User: How can a small protein cover a site that mixes greasy side chains, polar helix surfaces and a strand backbone in need of hydrogen bonds? My target is an SGNH/GDSL hydrolase family protein from Paenibacillus, and my starting design is a 63-residue minibinder.

Target: MGGRNDFSSGTTAFGNINTSPSSTDTFYGALKHVAEGLIQRYPTNLIVFLTPPHGSSTAVPEYLPNPVTGRVYSEYIAAIKEVASLYSIPVCDLWNIAGIQPLLKVHKNLYFTGENGVPDGLHPNQAGHSRLASRIVGFLNTL

Starting binder: MFIARTEFGLIVFAAKSKEEAIKGLKALAKKAKEEDGDMFKVVPPEEVADLPESEEIDLDLID

The predicted pose of the binder on its target:
Amino acid sequence: MGGRNDFSSGTTAFGNINTSPSSTDTFYGALKHVAEGLIQRYPTNLIVFLTPPHGSSTAVPEYLPNPVTGRVYSEYIAAIKEVASLYSIPVCDLWNIAGIQPLLKVHKNLYFTGENGVPDGLHPNQAGHSRLASRIVGFLNTL
Amino acid sequence: MFIARTEFGLIVFAAKSKEEAIKGLKALAKKAKEEDGDMFKVVPPEEVADLPESEEIDLDLID
């Protein structure tokens, strides 16, 4: 999990569960577009959505409203799960199950790295990658 | 196995089985640890369904 994109990247609005998948300039539309495209391309495969784990970026803090949509990060997490449910796509909800919260210094120091060895809360280190992988595998074993 | 990260931060994959997915994800995590690299390719959402299959992962490296 290298650096993470802003949820509003490539979008101008949040949308809702009724937004058309052709409206890919909205978060809901983009989610639906991805879901439908994957099902059409891989109709018999296991498809999984994953939410991102927590980060501690000061540029786009998760607890503050996104400047484009006015939504906090947890609302984007909820939208991912809502769209996945519409298409019967399993969700590995790393936001809630990774067990990593870098807003606390103990987790930032344990699981992240950054420039000159100073944890940035964005780039997982070895321990961070191991914890994420372990949680994803645990999820897959439930299927 | 297909795996990608969208520009808006959603991570998705498609695999023929959960066993294939588990092996592939373990290999990606090991490679990311060894190379300090990103596990996932970032693409625009409208291109996700058009991606070629992910490069095959050498599953012998997981065990």
């Amino acid at each position: 999990m290298g650096g993470r994109n802003d949820f509003s990247s490539g979008t101008t609005a949040f949308g809702n569960i009724n937004t058309s998948p052709s409206s890919t300039d909205t978060f809901y539309g983009a989610l639906k577009h991805v879901a439908e495209g994957l099902i059409q391309r891989y109709p018999t495969n296991l498809i999984v959505f994953l939410t991102p784990p927590h980060g501690s970026s000061t540029a786009v803090p998760e607890y503050l409203p996104n400047p484009v949509t006015g939504r906090v990060y947890s609302e984007y997490i909820a939208a991912i799960k809502e769209v996945a449910s519409l298409y019967s796509i399993p969700v590995c909800d790393l936001w809630n199950i990774a067990g990593i919260q870098p807003l606390l210094k103990v987790h930032k120091n344990l699981y992240f790295t950054g420039e000159n060895g100073v944890p940035d809360g964005l780039h997982p280190n070895q321990a961070g990658h191991s914890r994420l992988a372990s949680r994803i595998v645990g999820f897959l074993n439930t299927l | 196995m297909f795996i990608a990260r969208t520009e808006f931060g959603l991570i998705v994959f498609a695999a023929k089985s959960k066993e294939e997915a588990i092996k592939g994800l373990k290999a990606l995590a090991k490679k990311a640890k060894e190379e300090d690299g990103d596990m996932f390719k970032v693409v625009p959402p409208e291109e996700v369904a058009d991606l070629p299959e992910s490069e095959e992962i050498d599953l012998d490296l997981i065990d």

Expert: It has to fit the nonpolar surfaces while giving buried polar groups partners to replace water. All structures and outcomes here are computed predictions, untested by experiment. Each variant is compared with the parent sequence, meaning the best design so far.

User: What does p.Ile22Ser do in the binder's helix?

Expert: It comes out behind in the prediction. Ile22 lies against target Val137 and Leu140, whereas serine reaches only Val137. The small polar side chain probably covers this hydrophobic patch poorly.

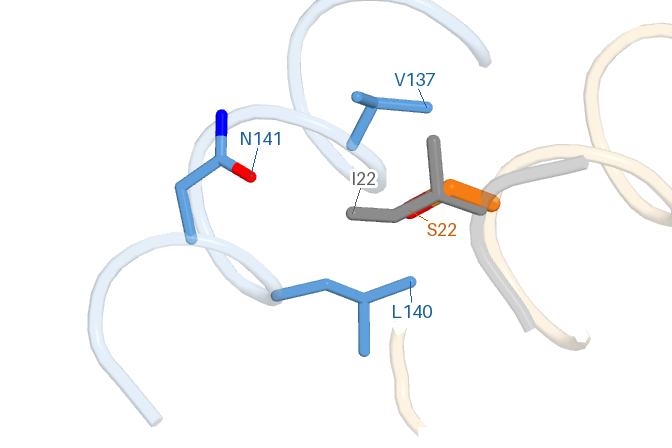
The p.Ile22Ser substitution, with the old side chain gray, the new one orange, and target Val137, Leu140 and Asn141 blue. Dashes in these pictures mark polar contacts in a single prediction; the discussion ignores those that don't recur across predictions.

User: And p.Phe13Ile, in the binder's second strand?

Expert: This is predicted to boost binding and joins the parent sequence. Isoleucine keeps the backbone hydrogen bond to target Val48 and the contact with Leu50, but gives up packing against Val48 and Leu140. Binder Lys18 gains a hydrogen bond to target Asn141. A compact, beta-branched residue may suit this paired strand better than a ring.

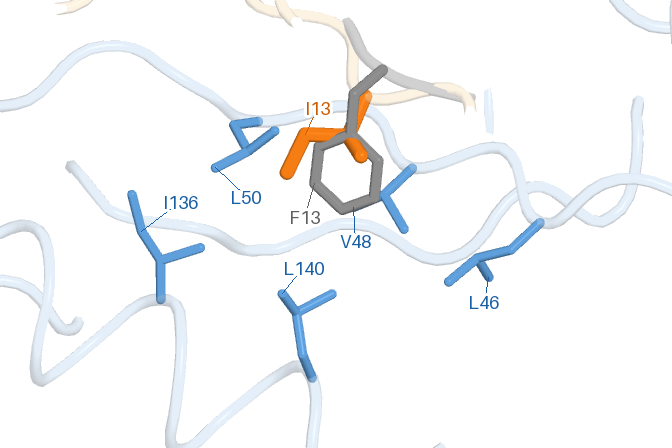
The p.Phe13Ile substitution beside target Val48, Leu50 and Leu140.

User: What about p.Pro52Ile, in a loop?

Expert: The prediction is essentially unchanged, so proline stays. Isoleucine makes fuller contact with target Tyr42, but binder Phe2 loses its contact with that ring, possibly offsetting the gain.

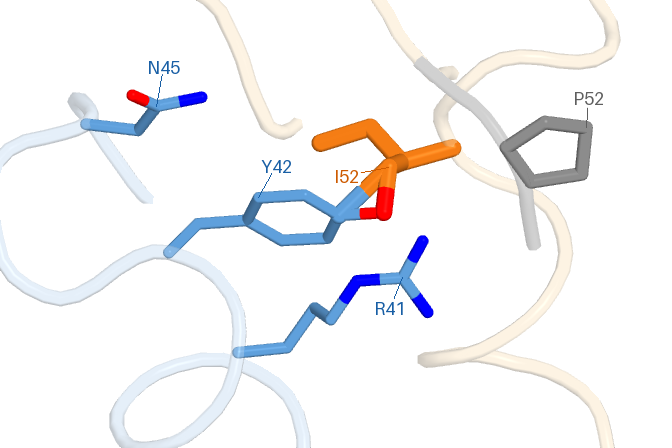
The p.Pro52Ile substitution near target Arg41, Tyr42 and Asn45.

User: How does p.Lys33Phe fare in the helix?

Expert: It comes out level and is not kept. Both side chains rest against target Gln126, and the ring finds no additional partner.

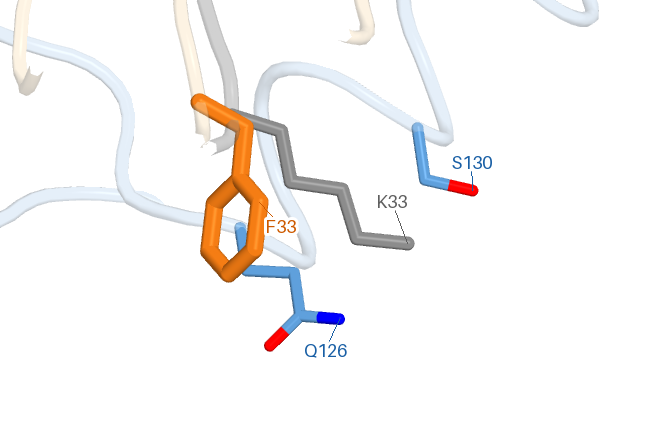
The p.Lys33Phe substitution with target Gln126 and Ser130.

User: What happens with p.Ala15Asn, in the second strand?

Expert: It is predicted to diminish binding. The backbone hydrogen bond to target Leu46 survives, while contacts shift elsewhere: binder Lys26 leaves target Val137, for instance, and binder Leu25 meets target Ala133. The local contacts do not explain the setback.

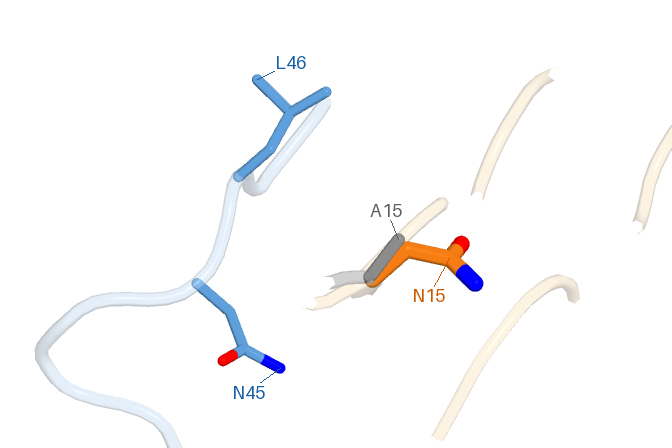
The p.Ala15Asn substitution beside target Asn45 and Leu46.

User: And p.Lys18Trp, in the helix?

Expert: This variant falls behind in the prediction. Lysine donates hydrogen bonds to the backbone of target Asn141 and Leu143. Tryptophan trades them for packing against target Leu46, Val48 and Leu140, while still touching Leu143. The extra nonpolar contact apparently cannot replace those polar links.

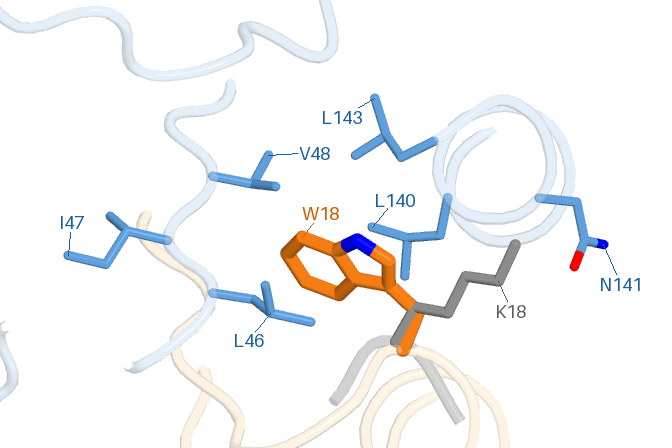
The p.Lys18Trp substitution among target Leu46, Val48, Leu140, Asn141 and Leu143.

User: What does p.Ala14Tyr do in the second strand?

Expert: It comes out far behind in the prediction. Alanine only grazes target Leu46, and the tyrosine variant cannot be placed reliably, so its contacts are unknown. There may be no room for a large ring here.

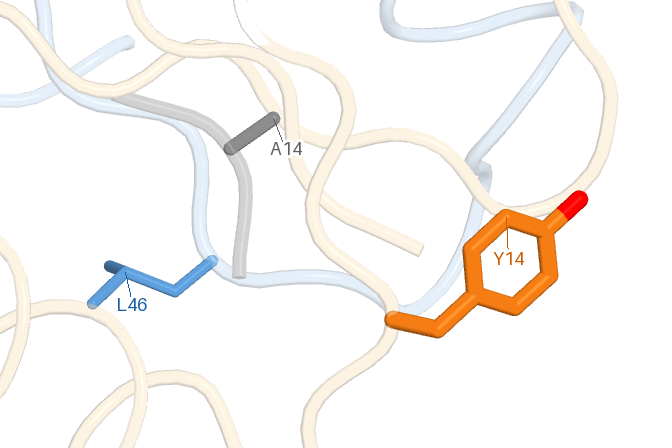
The p.Ala14Tyr variant laid onto the parent sequence's pose, beside target Leu46.

User: What about p.Phe2Lys + p.Glu7Pro + p.Ile11Val + p.Ala32Ser?

Expert: Together they leave predicted binding much as it is, and none is kept. In the binder's first strand, Lys2 retains contact with target Tyr42 and adds a hydrogen bond to it. In the second, Val11 preserves backbone pairing and packing with target Leu50. Binder loop residue Pro7 stays peripheral, and helical Ser32 eases away from target His129. Individual gains and losses could be cancelling.

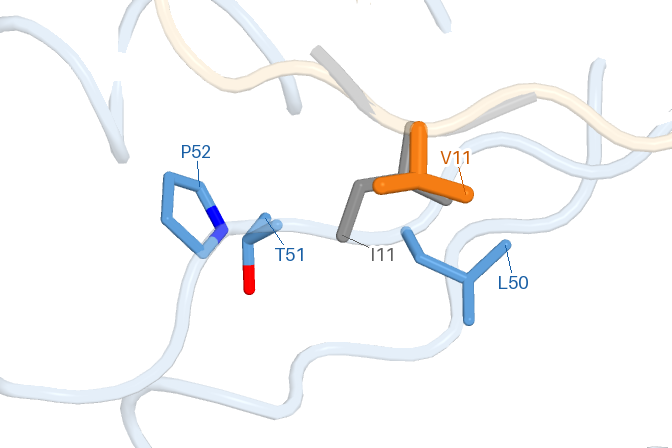
The p.Ile11Val substitution with target Leu50, Thr51 and Pro52.

User: How does p.Ile13Trp fare in the second strand?

Expert: It is predicted to diminish binding sharply. The backbone still pairs with target Val48, but packing against Leu50 disappears, and binder Leu10 loses target Leu31 and Val34. With isoleucine ahead of both phenylalanine and tryptophan, fit seems to matter more here than hydrophobic bulk.

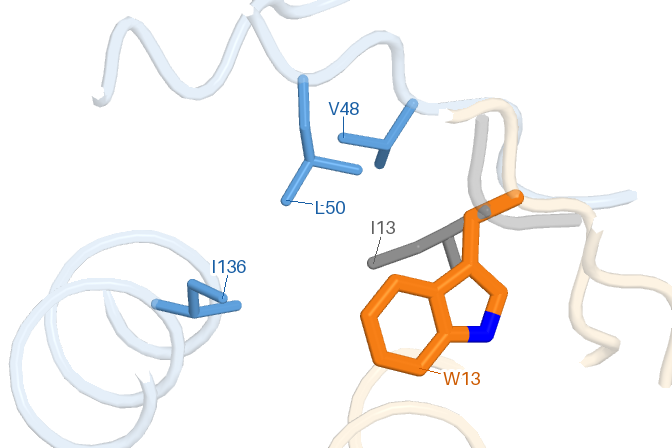
The p.Ile13Trp substitution near target Val48, Leu50 and Ile136.

User: And the loop charge reversal p.Glu7Lys?

Expert: The prediction hardly moves, and glutamate stays. Either residue merely skims target Asp6, probably too loosely for its charge to matter.

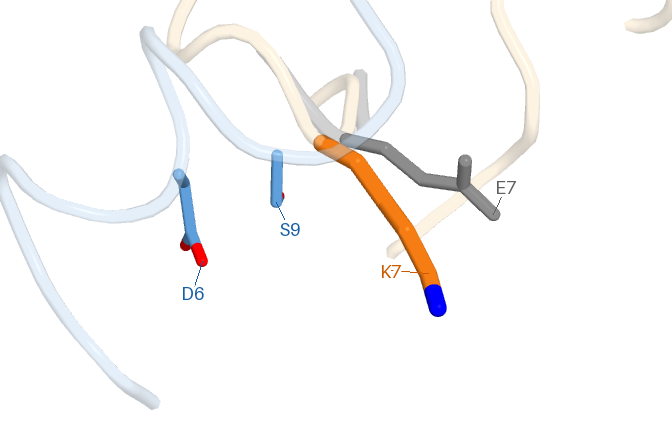
The p.Glu7Lys substitution near target Asp6 and Ser9.

User: What does p.Lys18Gln do in the helix?

Expert: It ties with the parent sequence, which keeps lysine. Glutamine hydrogen-bonds to the backbone of target Leu140 instead of Asn141 and Leu143. Set beside the tryptophan result, this suggests that a hydrogen bond to this stretch of backbone matters more than positive charge.

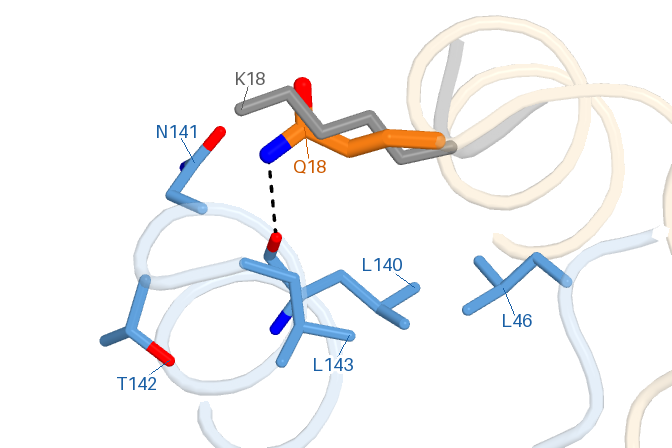
The p.Lys18Gln substitution with target Leu140, Asn141 and Leu143.

User: What about p.Phe8Asp, in the loop before the second strand?

Expert: It comes out ahead in the prediction and is carried forward. Phenylalanine contacts target Phe27, Ala30, Leu31 and Val34, while aspartate keeps only Phe27 and sits near the like charge of target Asp6. Binder Leu51 also switches its backbone hydrogen bond from target Tyr42 to Arg41. Lost packing and charge repulsion would ordinarily hurt, so the contacts leave this gain unexplained.

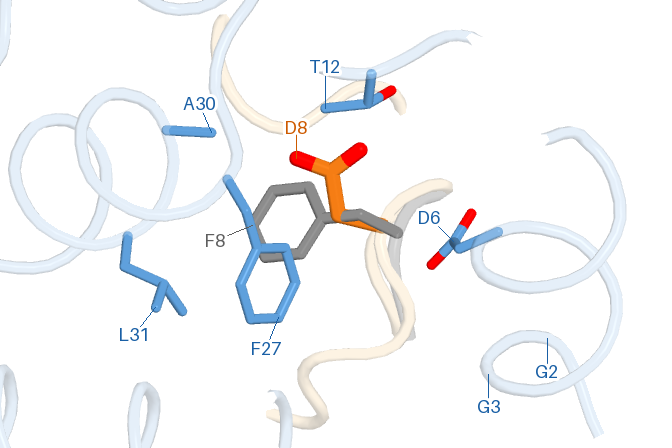
The p.Phe8Asp substitution among target Asp6, Phe27, Ala30 and Leu31.

User: And p.Phe2Ile + p.Ala29Leu + p.Pro45Ala + p.Glu46Ser?

Expert: The set is predicted to boost binding, and all four enter the parent sequence. In the binder's helix, Leu29 reaches target His129, Ser130 and Ala133, where alanine only brushes Ala133. Binder Ile2 keeps target Tyr42 but loses Leu38. In the binder's loop, Ala45 loosens contact with target Ala30, and Ser46, like glutamate, scarcely meets target His33. Better coverage of the target helix may contribute, but no substitution can be credited alone.

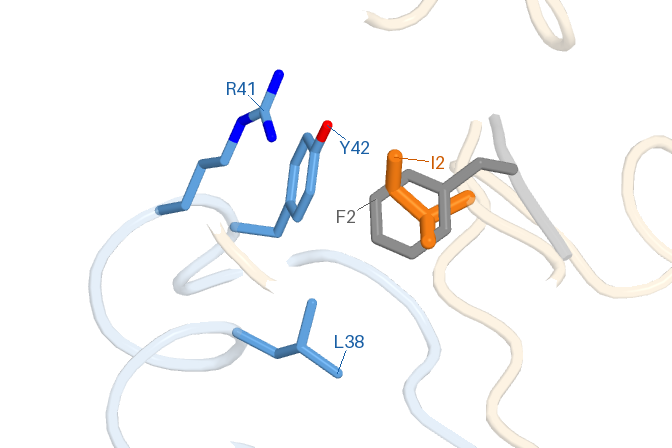
The p.Phe2Ile substitution beside target Leu38, Arg41 and Tyr42.

User: How does p.Lys33Ile fare in the helix?

Expert: Predicted binding holds steady, so lysine remains. Isoleucine still touches target Gln126 but loses the hydrogen bonds that Lys33 now makes with target Gln126 and Ser130. A new salt bridge between binder Arg5 and target Asp6 may compensate.

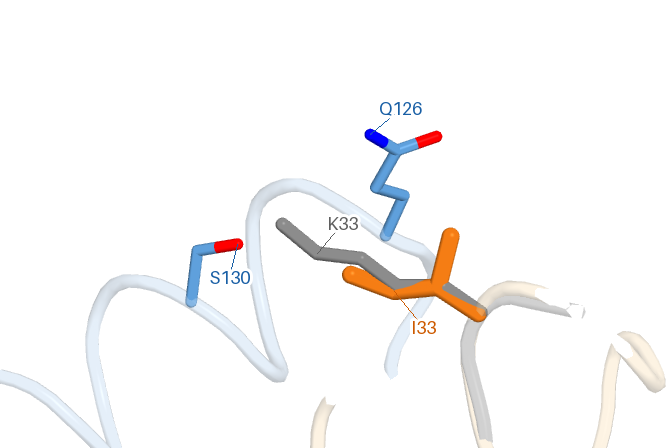
The p.Lys33Ile substitution with target Gln126 and Ser130.

User: What happens with p.Asp38Glu, in a loop?

Expert: It makes no appreciable difference and is not kept. Both acids sit at the fringe of target His123 and His129. Binder Met39 loses its contacts with target His129 and Ala133, apparently at little cost.

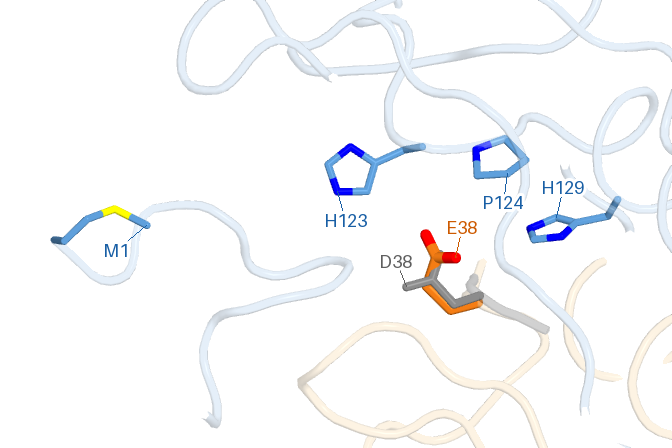
The p.Asp38Glu substitution near target His123 and His129.

User: And p.Val12Ile, in the second strand?

Expert: The two come out even, and valine stays. Both beta-branched side chains nestle against target Leu38 and Phe49, so the extra carbon seems tolerated without adding anything.

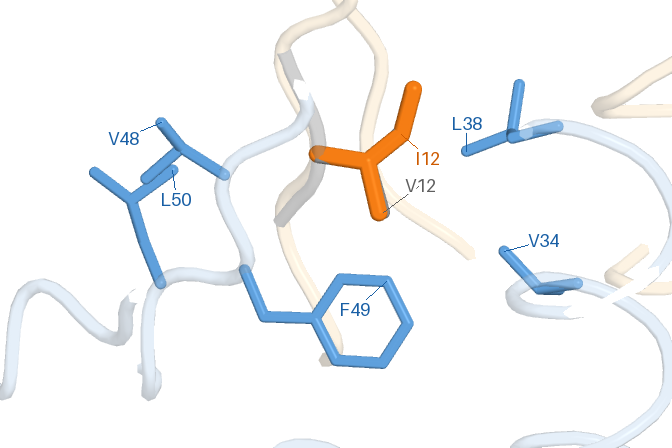
The p.Val12Ile substitution beside target Leu38 and Phe49.

User: What about p.Ala49Arg, in a loop?

Expert: This is neutral in the prediction, so alanine remains. Arginine adds contact with target His33 while preserving the Gly37 contact and the backbone hydrogen bond to Arg41. Those shared interactions evidently need no long side chain.

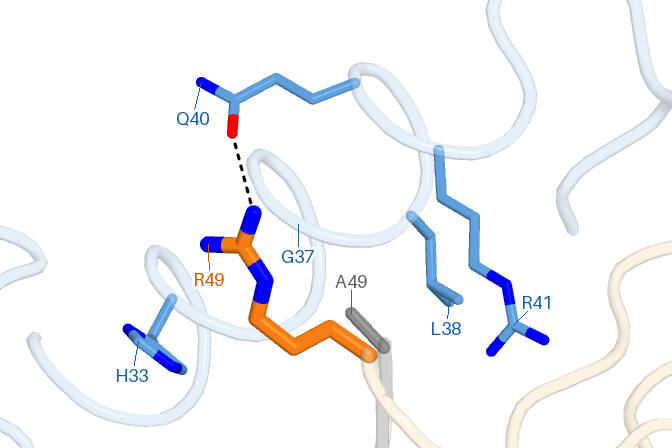
The p.Ala49Arg substitution with target His33, Gly37 and Arg41.

User: How does p.Asp8Arg + p.Lys16Gly + p.Ala32Glu + p.Asp38Asn fare?

Expert: The combination comes out behind in the prediction. Binder Arg8 keeps target Phe27 and adds Asp6, and binder Glu32 hydrogen-bonds to target His129. In the binder's loops, Gly16 stays marginal to target Asn45, and Asn38 has no lasting contact. Binder Lys33 loses its backbone hydrogen bond to target Gln126. That loss or glycine's flexibility could matter, but the cause is not isolated.

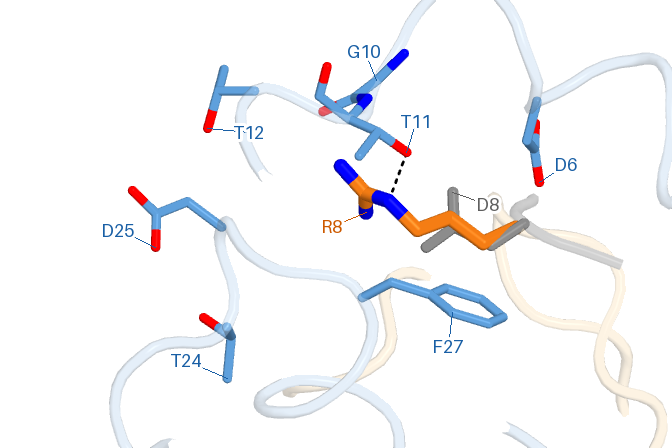
The p.Asp8Arg substitution near target Asp6 and Phe27.

User: What does p.Leu10Tyr do in the second strand?

Expert: It is predicted to boost binding and is kept. Tyrosine retains target Leu31 and Ile80 and exchanges Phe49 for Phe27, so its ring may fit this partly aromatic patch better. Binder Glu56 also gains a salt bridge to target Arg41 and replaces binder Glu53 in hydrogen-bonding to target Tyr42, which could contribute.

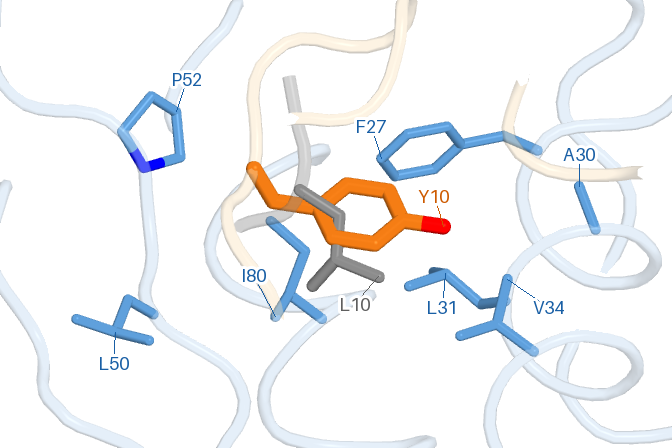
The p.Leu10Tyr substitution among target Phe27, Leu31 and Ile80.

User: Which design is best overall?

Expert: The one carrying p.Phe2Ile + p.Phe8Asp + p.Leu10Tyr + p.Phe13Ile + p.Ala29Leu + p.Pro45Ala + p.Glu46Ser. It comes out far ahead of the start in the prediction, with a confidently modelled interface.

Final binder: MIIARTEDGYIVIAAKSKEEAIKGLKALLKKAKEEDGDMFKVVPASEVADLPESEEIDLDLID

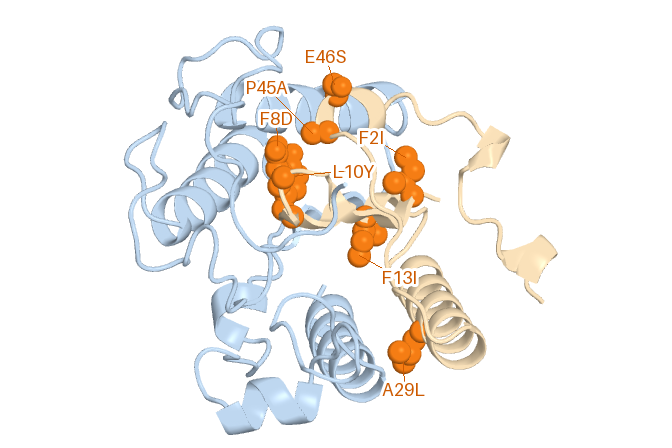
The final complex, with the target pale blue, the binder pale orange and side chains that differ from the start as orange spheres.

User: So what does this target want from a binder?

Expert: The predictions favor a paired strand, with the backbones of binder Ile11, Ile13 and Ala15 bonded to target Leu50, Val48 and Leu46. Along that binder strand, they favor tyrosine at position 10, beta-branched hydrophobic residues at 11 to 13, and alanine at 14 and 15.

In the binder's helix, they favor a nonpolar residue at 22 against target Val137 and Leu140, and a flexible hydrogen-bond donor at 18 that reaches the target's C-terminal backbone. Binder Leu29 covers target His129 and Ser130, although its benefit is untested alone. Among the binder's loops, Glu56 engages target Arg41 and Tyr42, and aspartate is preferred to phenylalanine at binder position 8 for unclear reasons.

The single substitutions at binder positions 7, 33, 38, 49 and 52 change little. The predictions argue against serine at 22, asparagine at 15, tryptophan at 18 and, most strongly, tryptophan at 13 or tyrosine at 14 in the paired strand.